# Reading a Minibinder Interface, Mutant by Mutant

Target, IPExxxVDY family protein from Flavobacteriaceae (possibly one domain of it): MLFIDSIPYKLGSTFEAISIDLQLVKHFTENLSLYRSYRSSEIYLFGKMFESVCYLWFHNNTLDIVDYVFHKSHYVFIKDSINEELPLEYNLRQDPNINEVRPYTYFNKTAISLVELKREYFKLQVSSIPSMPLIKTD

Starting minibinder, 65 residues: NDDDLDLFGGDFSSDDLREALMSALTAVIMGLNYLKEQGEITEKEFRKKAKQARKIFSKLIKENQ

Here is the predicted structure of the unmutated complex.
């Protein structure tokens, strides 16, 4: 079972399906909102429990991006664990033309990346492909 | 430093919102690039949609400064 399947918030879910656990951070437009999960001060991944804060991006009432913020002390373990679970050809990679410092991959119509943040943190970001219709504002 | 990183339960500063928006934009661009690599959209369609996404997110960042 891949770590994506362990994430309690499934990409493609409607807001209503999971809204009871969520606190609004910001409505950016009528179609784009950011929420924080009340439940996710901890997450179980790779056989370990981590302190983490979960943020969820909704576009047109659909969950498109899930972010888990971790302290940098977990970076190597999480990166290595992702690579152990994925087939070798899908291991996290860098492309200086796309991102300066963001290991990423595409697997099973999901984009997976590690994003360095300021102040000793990074985030694991999983996002839908092709369900990113921000450019279709209807 | 006052490690007020709002991603751990504090208030979101304008810098935190900007970082979140840039990260979301990057995810959008990565998704579009994947579709181009798979032949589901053309290079022309990719450039058009990526430009549109950058314009939208740039506006959102300015509105939240």
């Amino acid at each position: 079972m891949l770590f994506i399947d362990s994430i309690p918030y499934k990409l493609g879910s409607t807001f209503e399906a999971i809204s009871i656990d969520l606190q609004l951070v910001k409505h950016f437009t009528e179609n784009l909102s950011l929420y924080r999960s009340y439940r996710s001060s901890e997450i179980y991944l790779f056989g370990k429990m981590f302190e983490s804060v979960c943020y969820l991006w909704f576009h047109n009432n659909t969950l498109d991006i899930v972010d888990y913020v971790f302290h940098k002390s977990h970076y190597v373990f999480i990166k290595d664990s992702i690579n152990e679970e994925l087939p070798l050809e899908y291991n996290l990679r860098q492309d200086p033309n796309i991102n300066e410092v963001r290991p990423y991959t595409y697997f099973n119509k999901t984009a997976i990346s590690l994003v360095e943040l300021k102040r000793e943190y990074f985030k694991l970001q999983v996002s839908s492909i092709p369900s990113m219709p921000l450019i279709k504002t209807d | 430093n006052d490690d007020d990183l709002d991603l751990f339960g504090g208030d979101f500063s304008s810098d935190d919102l900007r970082e979140a928006l840039m990260s979301a934009l990057t995810a959008v661009i990565m998704g579009l690039n994947y579709l181009k690599e798979q032949g589901e959209i053309t290079e022309k369609e990719f450039r058009k949609k990526a430009k549109q996404a950058r314009k939208i997110f740039s506006k959102l960042i300015k509105e939240n400064q």

Both the structures and the effects on binding described here are computed by a structure prediction model; none has been measured at the bench.

The target offers a broad, mostly nonpolar face built on strands, including Val25, Phe28, Leu32, Val53, Tyr55, Trp57, Ile65, Val69, Tyr104 and Tyr106. Basic residues such as Lys26, Arg36, Arg93, Lys118 and Arg119 are scattered around it, and a C-terminal stretch from Ile129 to Ile135 adds more greasy surface. The binder lays its long second helix across this face, with the loop before it reaching toward Val53, Val69 and Tyr121. Each mutant below is compared with the working design, meaning the best one so far.

## 1. N1Y, G10A and A24R

In the starting binder, Asn1 has no lasting contact, loop residue Gly10 only grazes the target's Arg36, and Ala24, on helix 2, sits against the target's Trp57. Do two slightly larger loop residues and a long, charged helix residue help?

The calculation favors neither version, so the working design stays as it is. Arg24 now reaches Leu32, Trp57 and Ile65 and forms a salt bridge with the target's Asp64. Tyr1 and Ala10 add almost nothing, while the binder's Ala27 loses Ile65. The contacts don't show why a new salt bridge brings no predicted gain.

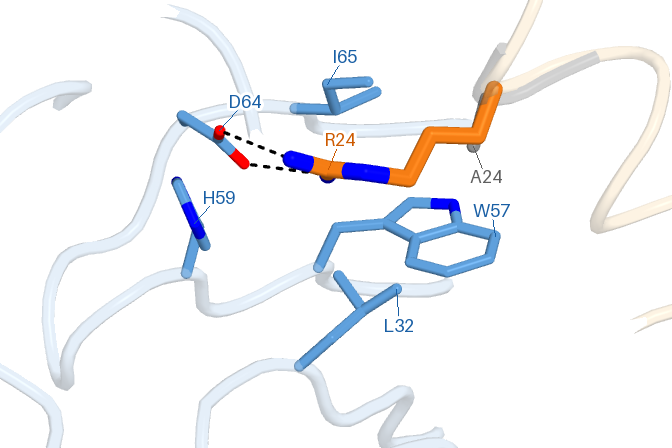
Close-up of A24R, with the old side chain in gray, the new one in orange and the target's Leu32, Trp57, His59, Asp64 and Ile65 in blue. Only one of the repeated predictions is pictured each time, with dashes for its possible hydrogen bonds; some don't hold up in repeat predictions, and the text doesn't count them.

## 2. L7W

Leu7 lies in the loop before helix 2 and rests on the target's Val69. What does a large aromatic side chain do in its place?

Predicted affinity rises, and this mutant becomes the working design. Trp7 keeps the contact with Val69. Elsewhere, the binder's Asp16 gains a salt bridge with Arg119 and Asn33 meets Ile98, while Phe12 lets go of Leu34 and Ser23 loses a hydrogen bond to Gln125. A likely reason is that the larger nonpolar surface of tryptophan suits this greasy spot.

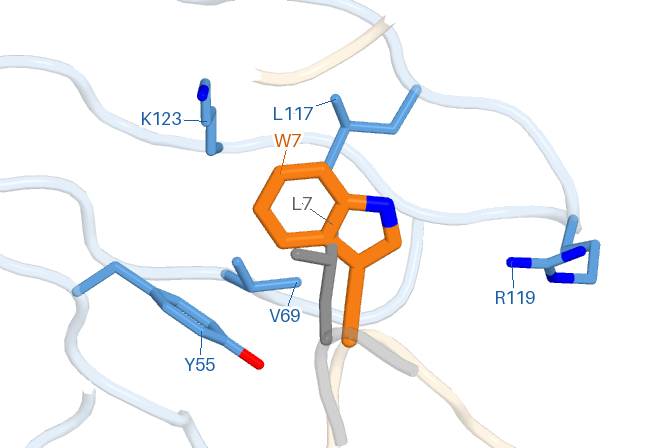
Close-up of L7W, with the target's Tyr55, Val69, Leu117, Arg119 and Lys123.

## 3. G31P

Gly31 is in the middle of helix 2 and makes only slight contact with the target's Ile129. Can proline, which is larger and nonpolar, use that neighbor better?

The edit is disfavored by the calculation, and the working design is kept. Pro31 does settle against Ile129, but the binder's Met30 loses Tyr106 and Ala111, and the backbone of Ser23 loses its hydrogen bond to Gln125. Proline fits poorly inside a helix, so the gain at one residue probably costs its neighbors their places.

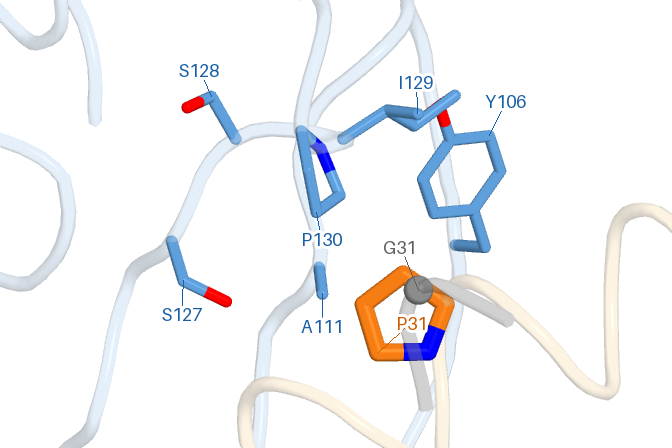
Close-up of G31P, with the target's Tyr106, Ala111, Ser127, Ser128, Ile129 and Pro130.

## 4. T26G

Thr26, also on helix 2, has no lasting contact with the target in the working design. What happens if its side chain is removed altogether?

This edit is expected to enhance affinity, and it is carried forward. The backbone of Gly26 now forms a hydrogen bond to the target's Arg102. Having no side chain may let the backbone come close enough to do so, although glycine usually makes a helix less stable.

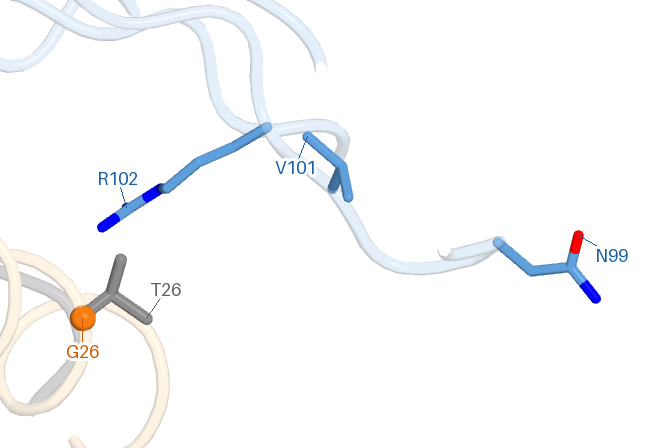
Close-up of T26G, with the target's Asn99, Val101 and Arg102.

## 5. F8M

Phe8, in the loop beside Trp7, touches Glu51, Ser52, Val53, Val69 and Tyr121 of the target. Does this pocket need an aromatic ring, or will a flexible nonpolar chain do?

Predicted affinity hardly moves, and the working design stands. Met8 keeps every one of those neighbors except Ser52, and the binder's Lys49 picks up Ile135. Methionine is nonpolar too, which probably explains why the swap is tolerated.

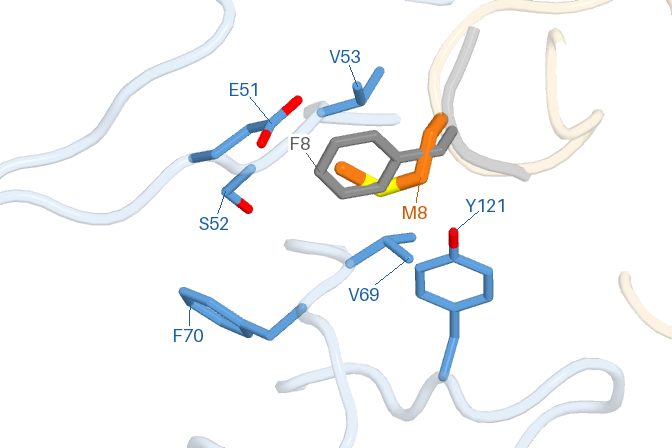
Close-up of F8M, with the target's Glu51, Ser52, Val53, Val69, Phe70 and Tyr121.

## 6. L5Y, F12M and L35Y

Leu5, on helix 1, lightly touches Arg119 and Tyr121. Phe12, in the loop, covers Val25 and Tyr55, and Leu35, on helix 2, grazes Pro130. Would two new tyrosines and a methionine improve these edges?

The calculation sees no real difference, so nothing is carried forward. Tyr5 loses its light contacts, Met12 keeps both of its partners, and Tyr35 sits more firmly on Pro130. Any small gains and losses may cancel, but three edits made together can't show that.

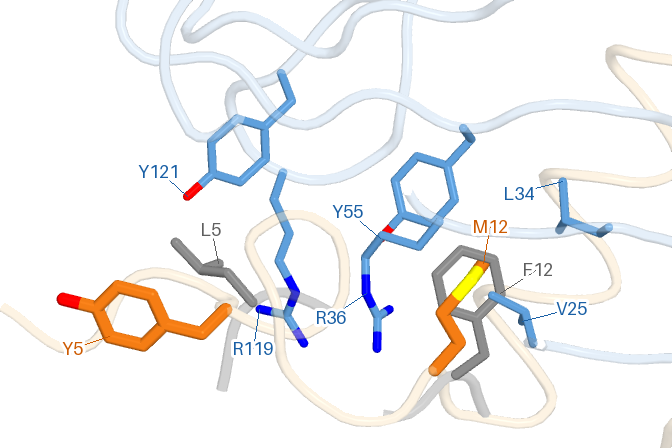
Close-up of F12M and L5Y, with the target's Val25, Leu34, Arg36, Tyr55, Arg119 and Tyr121.

## 7. F8A

Phe8 again, with its five target neighbors. How much does the working design depend on that side chain if it is cut back to a single methyl group?

Predicted affinity stays about level, and Phe8 remains. Ala8 touches only Tyr121, and Ile56, on helix 3, loses Leu134. So many contacts vanish for so little predicted effect that the contact list doesn't account for the result.

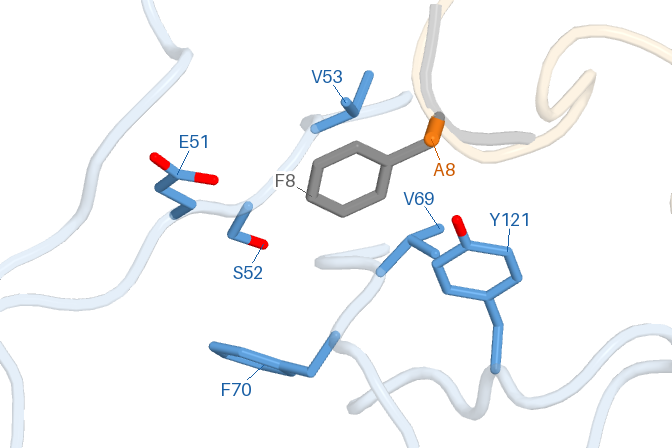
Close-up of F8A, with the target's Glu51, Ser52, Val53, Val69, Phe70 and Tyr121.

## 8. F12M

Phe12 rests on the target's Val25 and Tyr55. What does methionine do here when it is the only edit?

It is neither favored nor disfavored by the calculation, and the working design is unchanged. Met12 holds the same two residues, though the binder's Leu17 loses Phe28 and Ile56 loses Leu134. One nonpolar side chain of similar reach seems able to stand in for the other.

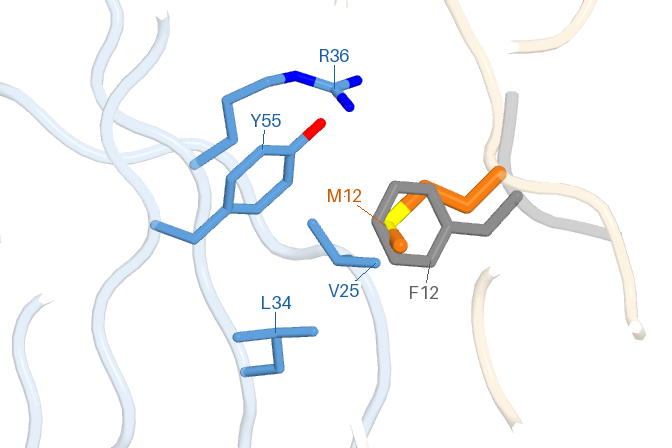
Close-up of F12M, with the target's Val25, Leu34, Arg36 and Tyr55.

## 9. N33E

Asn33, on helix 2, makes a hydrogen bond to the target's Tyr106. Is a longer, negatively charged side chain any better placed?

Predicted affinity is essentially unchanged, so Asn33 stays. Glu33 only skims Tyr106 and the hydrogen bond is gone, while the binder's Leu60 gains Phe28. That new nonpolar contact may make up for the lost bond.

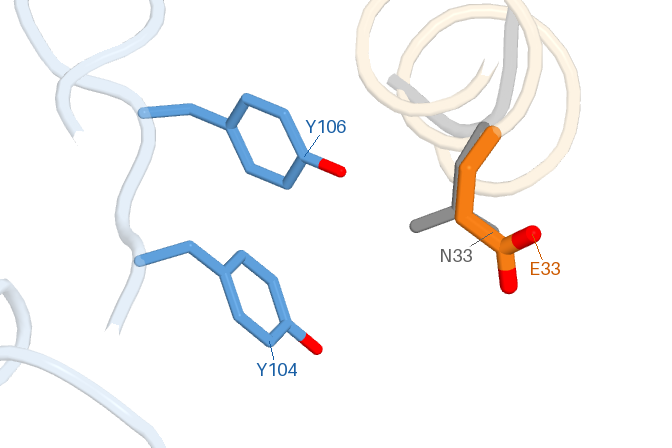
Close-up of N33E, with the target's Tyr104 and Tyr106.

## 10. F8Y, Y34Q and F57E

Phe8 fills its usual pocket, Tyr34 on helix 2 lies against Tyr106 and Ile129, and Phe57 on helix 3 lightly touches Met132. Can all three aromatic positions become more polar?

The calculation disfavors this mutant strongly, and it is set aside. Tyr8 keeps Val53, Val69 and Tyr121 and adds a hydrogen bond to the backbone of His71. Gln34 keeps Tyr106 but loses Ile129, and Glu57 has no lasting contact. Met30 also loses Tyr106, including its backbone hydrogen bond. Replacing nonpolar surface with polar groups probably hurts, but the share of each edit is unknown.

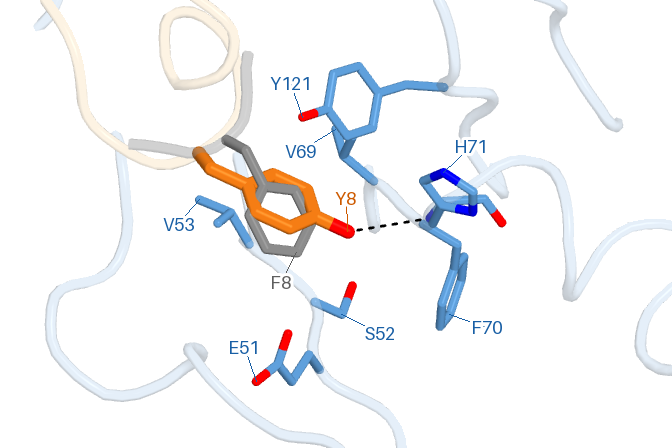
Close-up of F8Y, with the target's Glu51, Ser52, Val53, Val69, Phe70, His71 and Tyr121.

## 11. A27D

Ala27, on the target-facing side of helix 2, sits on Ile65. Two serines, Ser127 and Ser131, are close by. Can an acidic side chain make use of them?

Predicted affinity comes out about even, and Ala27 is retained. Asp27 stays on Ile65 and forms hydrogen bonds to both serines, yet Met30 loses Ala111 and Ile56 loses Leu134. The new polar contacts may be offset by those losses and by the cost of stripping water from a charge.

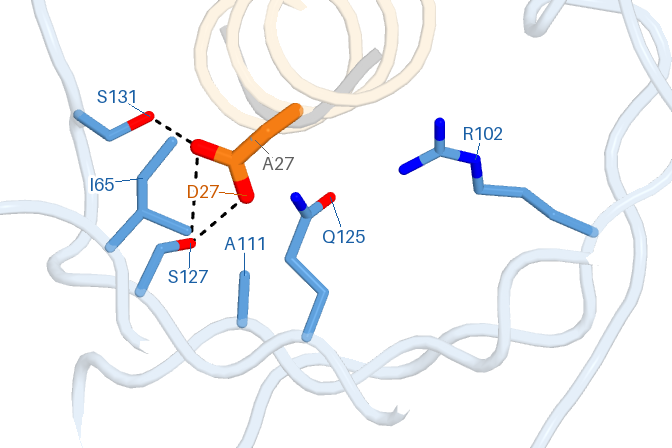
Close-up of A27D, with the target's Ile65, Arg102, Ala111, Gln125, Ser127 and Ser131.

## 12. F8E, A27Y and V28I

Phe8 and Ala27 hold the places already described, and Val28, next along helix 2, touches Met132. How does the interface respond to a charge in the loop and two larger side chains on the helix?

A large drop in predicted affinity follows, and the working design is kept. The whole binder shifts on the target. Glu8 has no lasting contact, Tyr27 reaches Ile65, Ser127 and Leu134 and bonds to the backbone of Ser128, and Ile28 moves to Leu134 and Ile135. A charge suits the nonpolar pocket at position 8 poorly, and the bulk at 27 may also push the helix; the mutant can't separate the two.

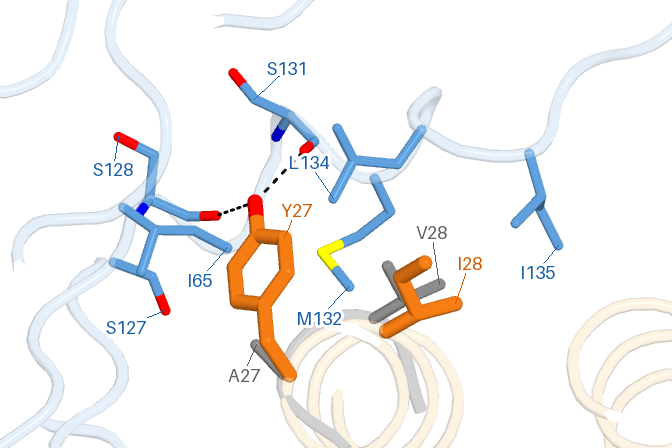
Close-up of A27Y and V28I, with the target's Ile65, Ser127, Ser128, Ser131, Met132, Leu134 and Ile135.

## 13. F8L

Phe8 still touches Glu51, Ser52, Val53, Val69 and Tyr121. Is leucine, nonpolar but without a ring, enough?

The calculation rates the two about equally, and Phe8 stays. Leu8 keeps only Val53, while Leu60 gains Phe28. The pocket appears to accept nonpolar side chains of several sizes.

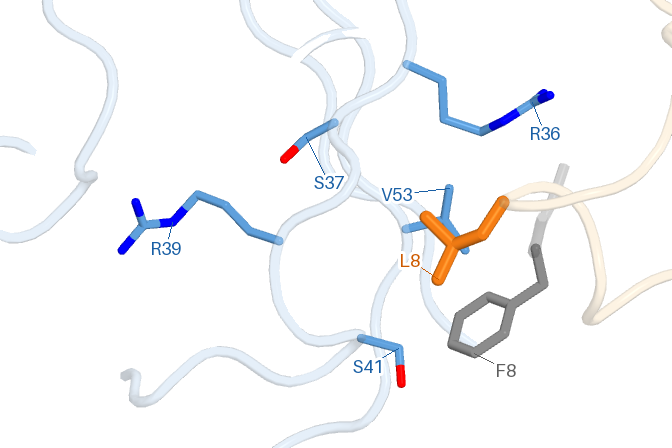
Close-up of F8L, the old binder laid onto the new pose, with the target's Arg36, Ser37, Arg39, Ser41 and Val53.

## 14. L5Y, L17V and N33E

Leu5 grazes Arg119 and Tyr121, Leu17 on helix 2 covers Lys26 and Phe28, and Asn33 bonds to Tyr106. What do these three edits do together?

Predicted affinity barely changes, so none is adopted. Tyr5 rests on Tyr121, and the shorter Val17 keeps Phe28 but gives up Lys26. Glu33 loses its hydrogen bond, as it does alone, and Leu60 again finds Phe28. Small losses and gains may balance.

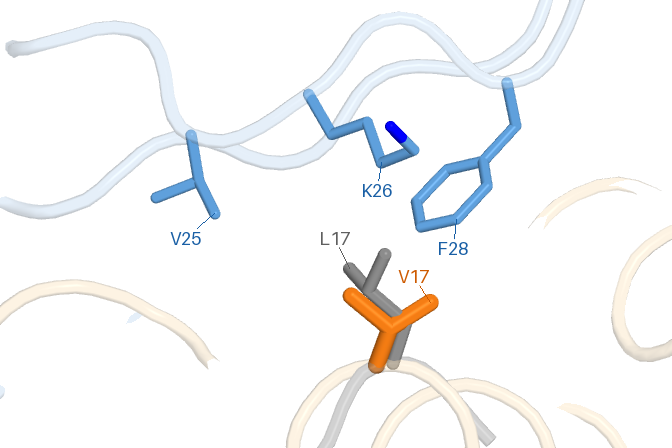
Close-up of L17V, with the target's Val25, Lys26 and Phe28.

## 15. M30L, I56F and N64Q

Met30 lies deep in the helix 2 interface, touching Arg102, Tyr104, Tyr106, Ala111 and Ser113, with a backbone hydrogen bond to Tyr106. Ile56, on helix 3, meets Leu134. Asn64, near the C-terminus, bonds to Lys26 and touches Phe28. Can all three be reshaped at once?

This mutant is favored by the calculation and becomes the working design. Leu30 keeps Tyr104, Ala111 and the backbone bond. Phe56 now covers Thr29, Leu32 and Ile135, and Gln64 keeps Phe28 but loses Lys26. Leu60 also gains Phe28 and Thr29. The wider nonpolar contact around helix 3 is a plausible reason, though the edits aren't tested singly.

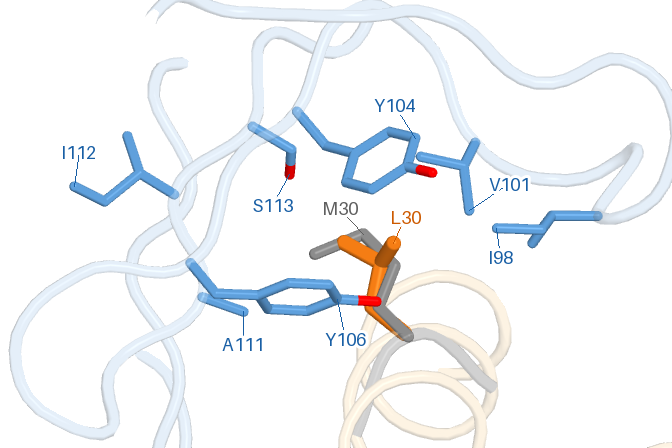
Close-up of M30L, with the target's Ile98, Val101, Tyr104, Tyr106, Ala111, Ile112 and Ser113.

## 16. L5Y, E19D and E37Q

Leu5 now has no lasting contact. Glu19 touches Leu117 and Lys118 and bonds to the backbone of Lys118, while Glu37 forms a salt bridge with Arg93. What if one acid is shortened and the other loses its charge?

No clear change in affinity is expected, and the working design holds. Asp19 forms a salt bridge with Lys118, Gln37 gives up Arg93 for a slight touch on Tyr106, and Tyr5 finds nothing steady. Keeping a negative charge near Lys118 may help offset the charge lost at 37.

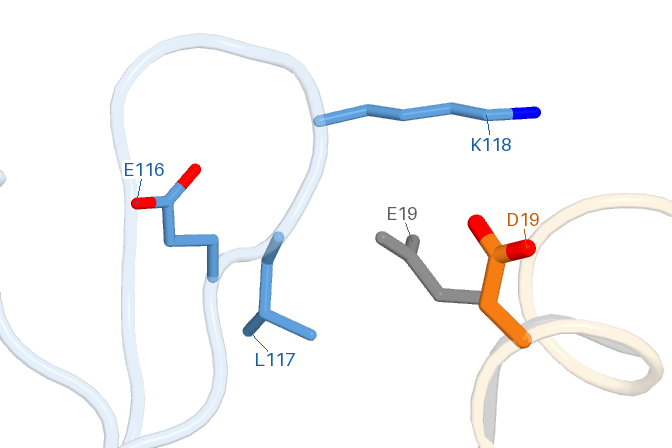
Close-up of E19D, with the target's Glu116, Leu117 and Lys118.

## 17. L5Y

Leu5 is still without a steady partner. Does tyrosine, as the only edit, find one?

It does, but predicted affinity stays about the same, and Leu5 is kept. Tyr5 rests on Tyr121. A single contact at the rim of the interface probably adds little.

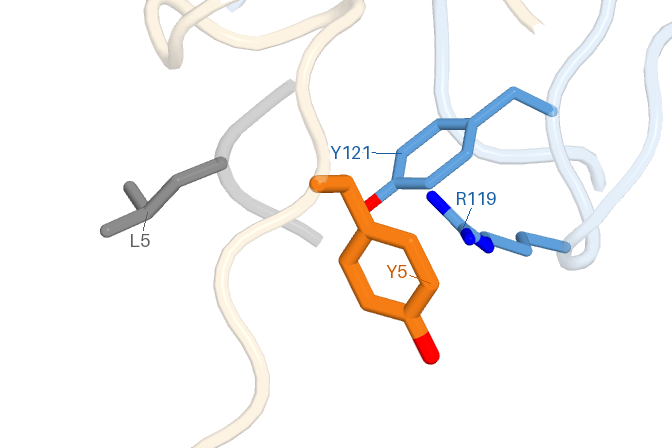
Close-up of L5Y, with the target's Arg119 and Tyr121.

## The design that results

The best design overall is the mutant from section 15, which carries L7W, T26G, M30L, I56F and N64Q. Its predicted affinity is far better than that of the starting binder, and the model is confident in the interface.

Final design: NDDDLDWFGGDFSSDDLREALMSALGAVILGLNYLKEQGEITEKEFRKKAKQARKFFSKLIKEQQ

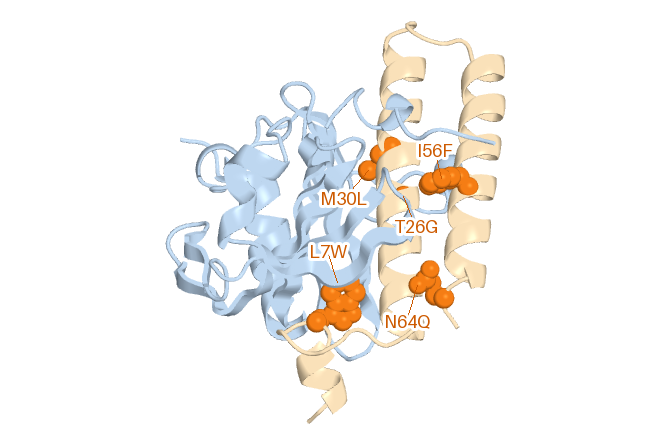
The whole final complex, with the target in pale blue, the binder in pale orange and the side chains that differ from the start as orange spheres.

## What this target wants from a binder

The predictions favor a nonpolar core along helix 2, with Leu17, Leu21, Ala24, Ala27, Val28 and Leu30 spread over the target's greasy strands. Tryptophan at position 7 is the clearest single side-chain gain. Position 8 tolerates Phe, Met, Leu or Ala, while Tyr and Glu appear only in mutants that fare far worse, so polar groups there are a risk rather than a proven fault. Position 12 accepts Phe or Met.

Glycine at 26 is favored, with its backbone meeting Arg102, but proline at 31 is not. Position 27 takes Ala or Asp about equally; Tyr there is doubtful, since it was tried only alongside other edits. Phenylalanine at 56 looks promising, with the same caution.

Acidic residues at 16, 19 and 37 suit the basic residues Arg119, Lys118 and Arg93, though losing the charge at 37 seems affordable in the one combination tried. Extra contacts at the rim, as at position 5, bring little. Above all, a new contact isn't a gain in itself: several mutants add hydrogen bonds or salt bridges without any predicted benefit.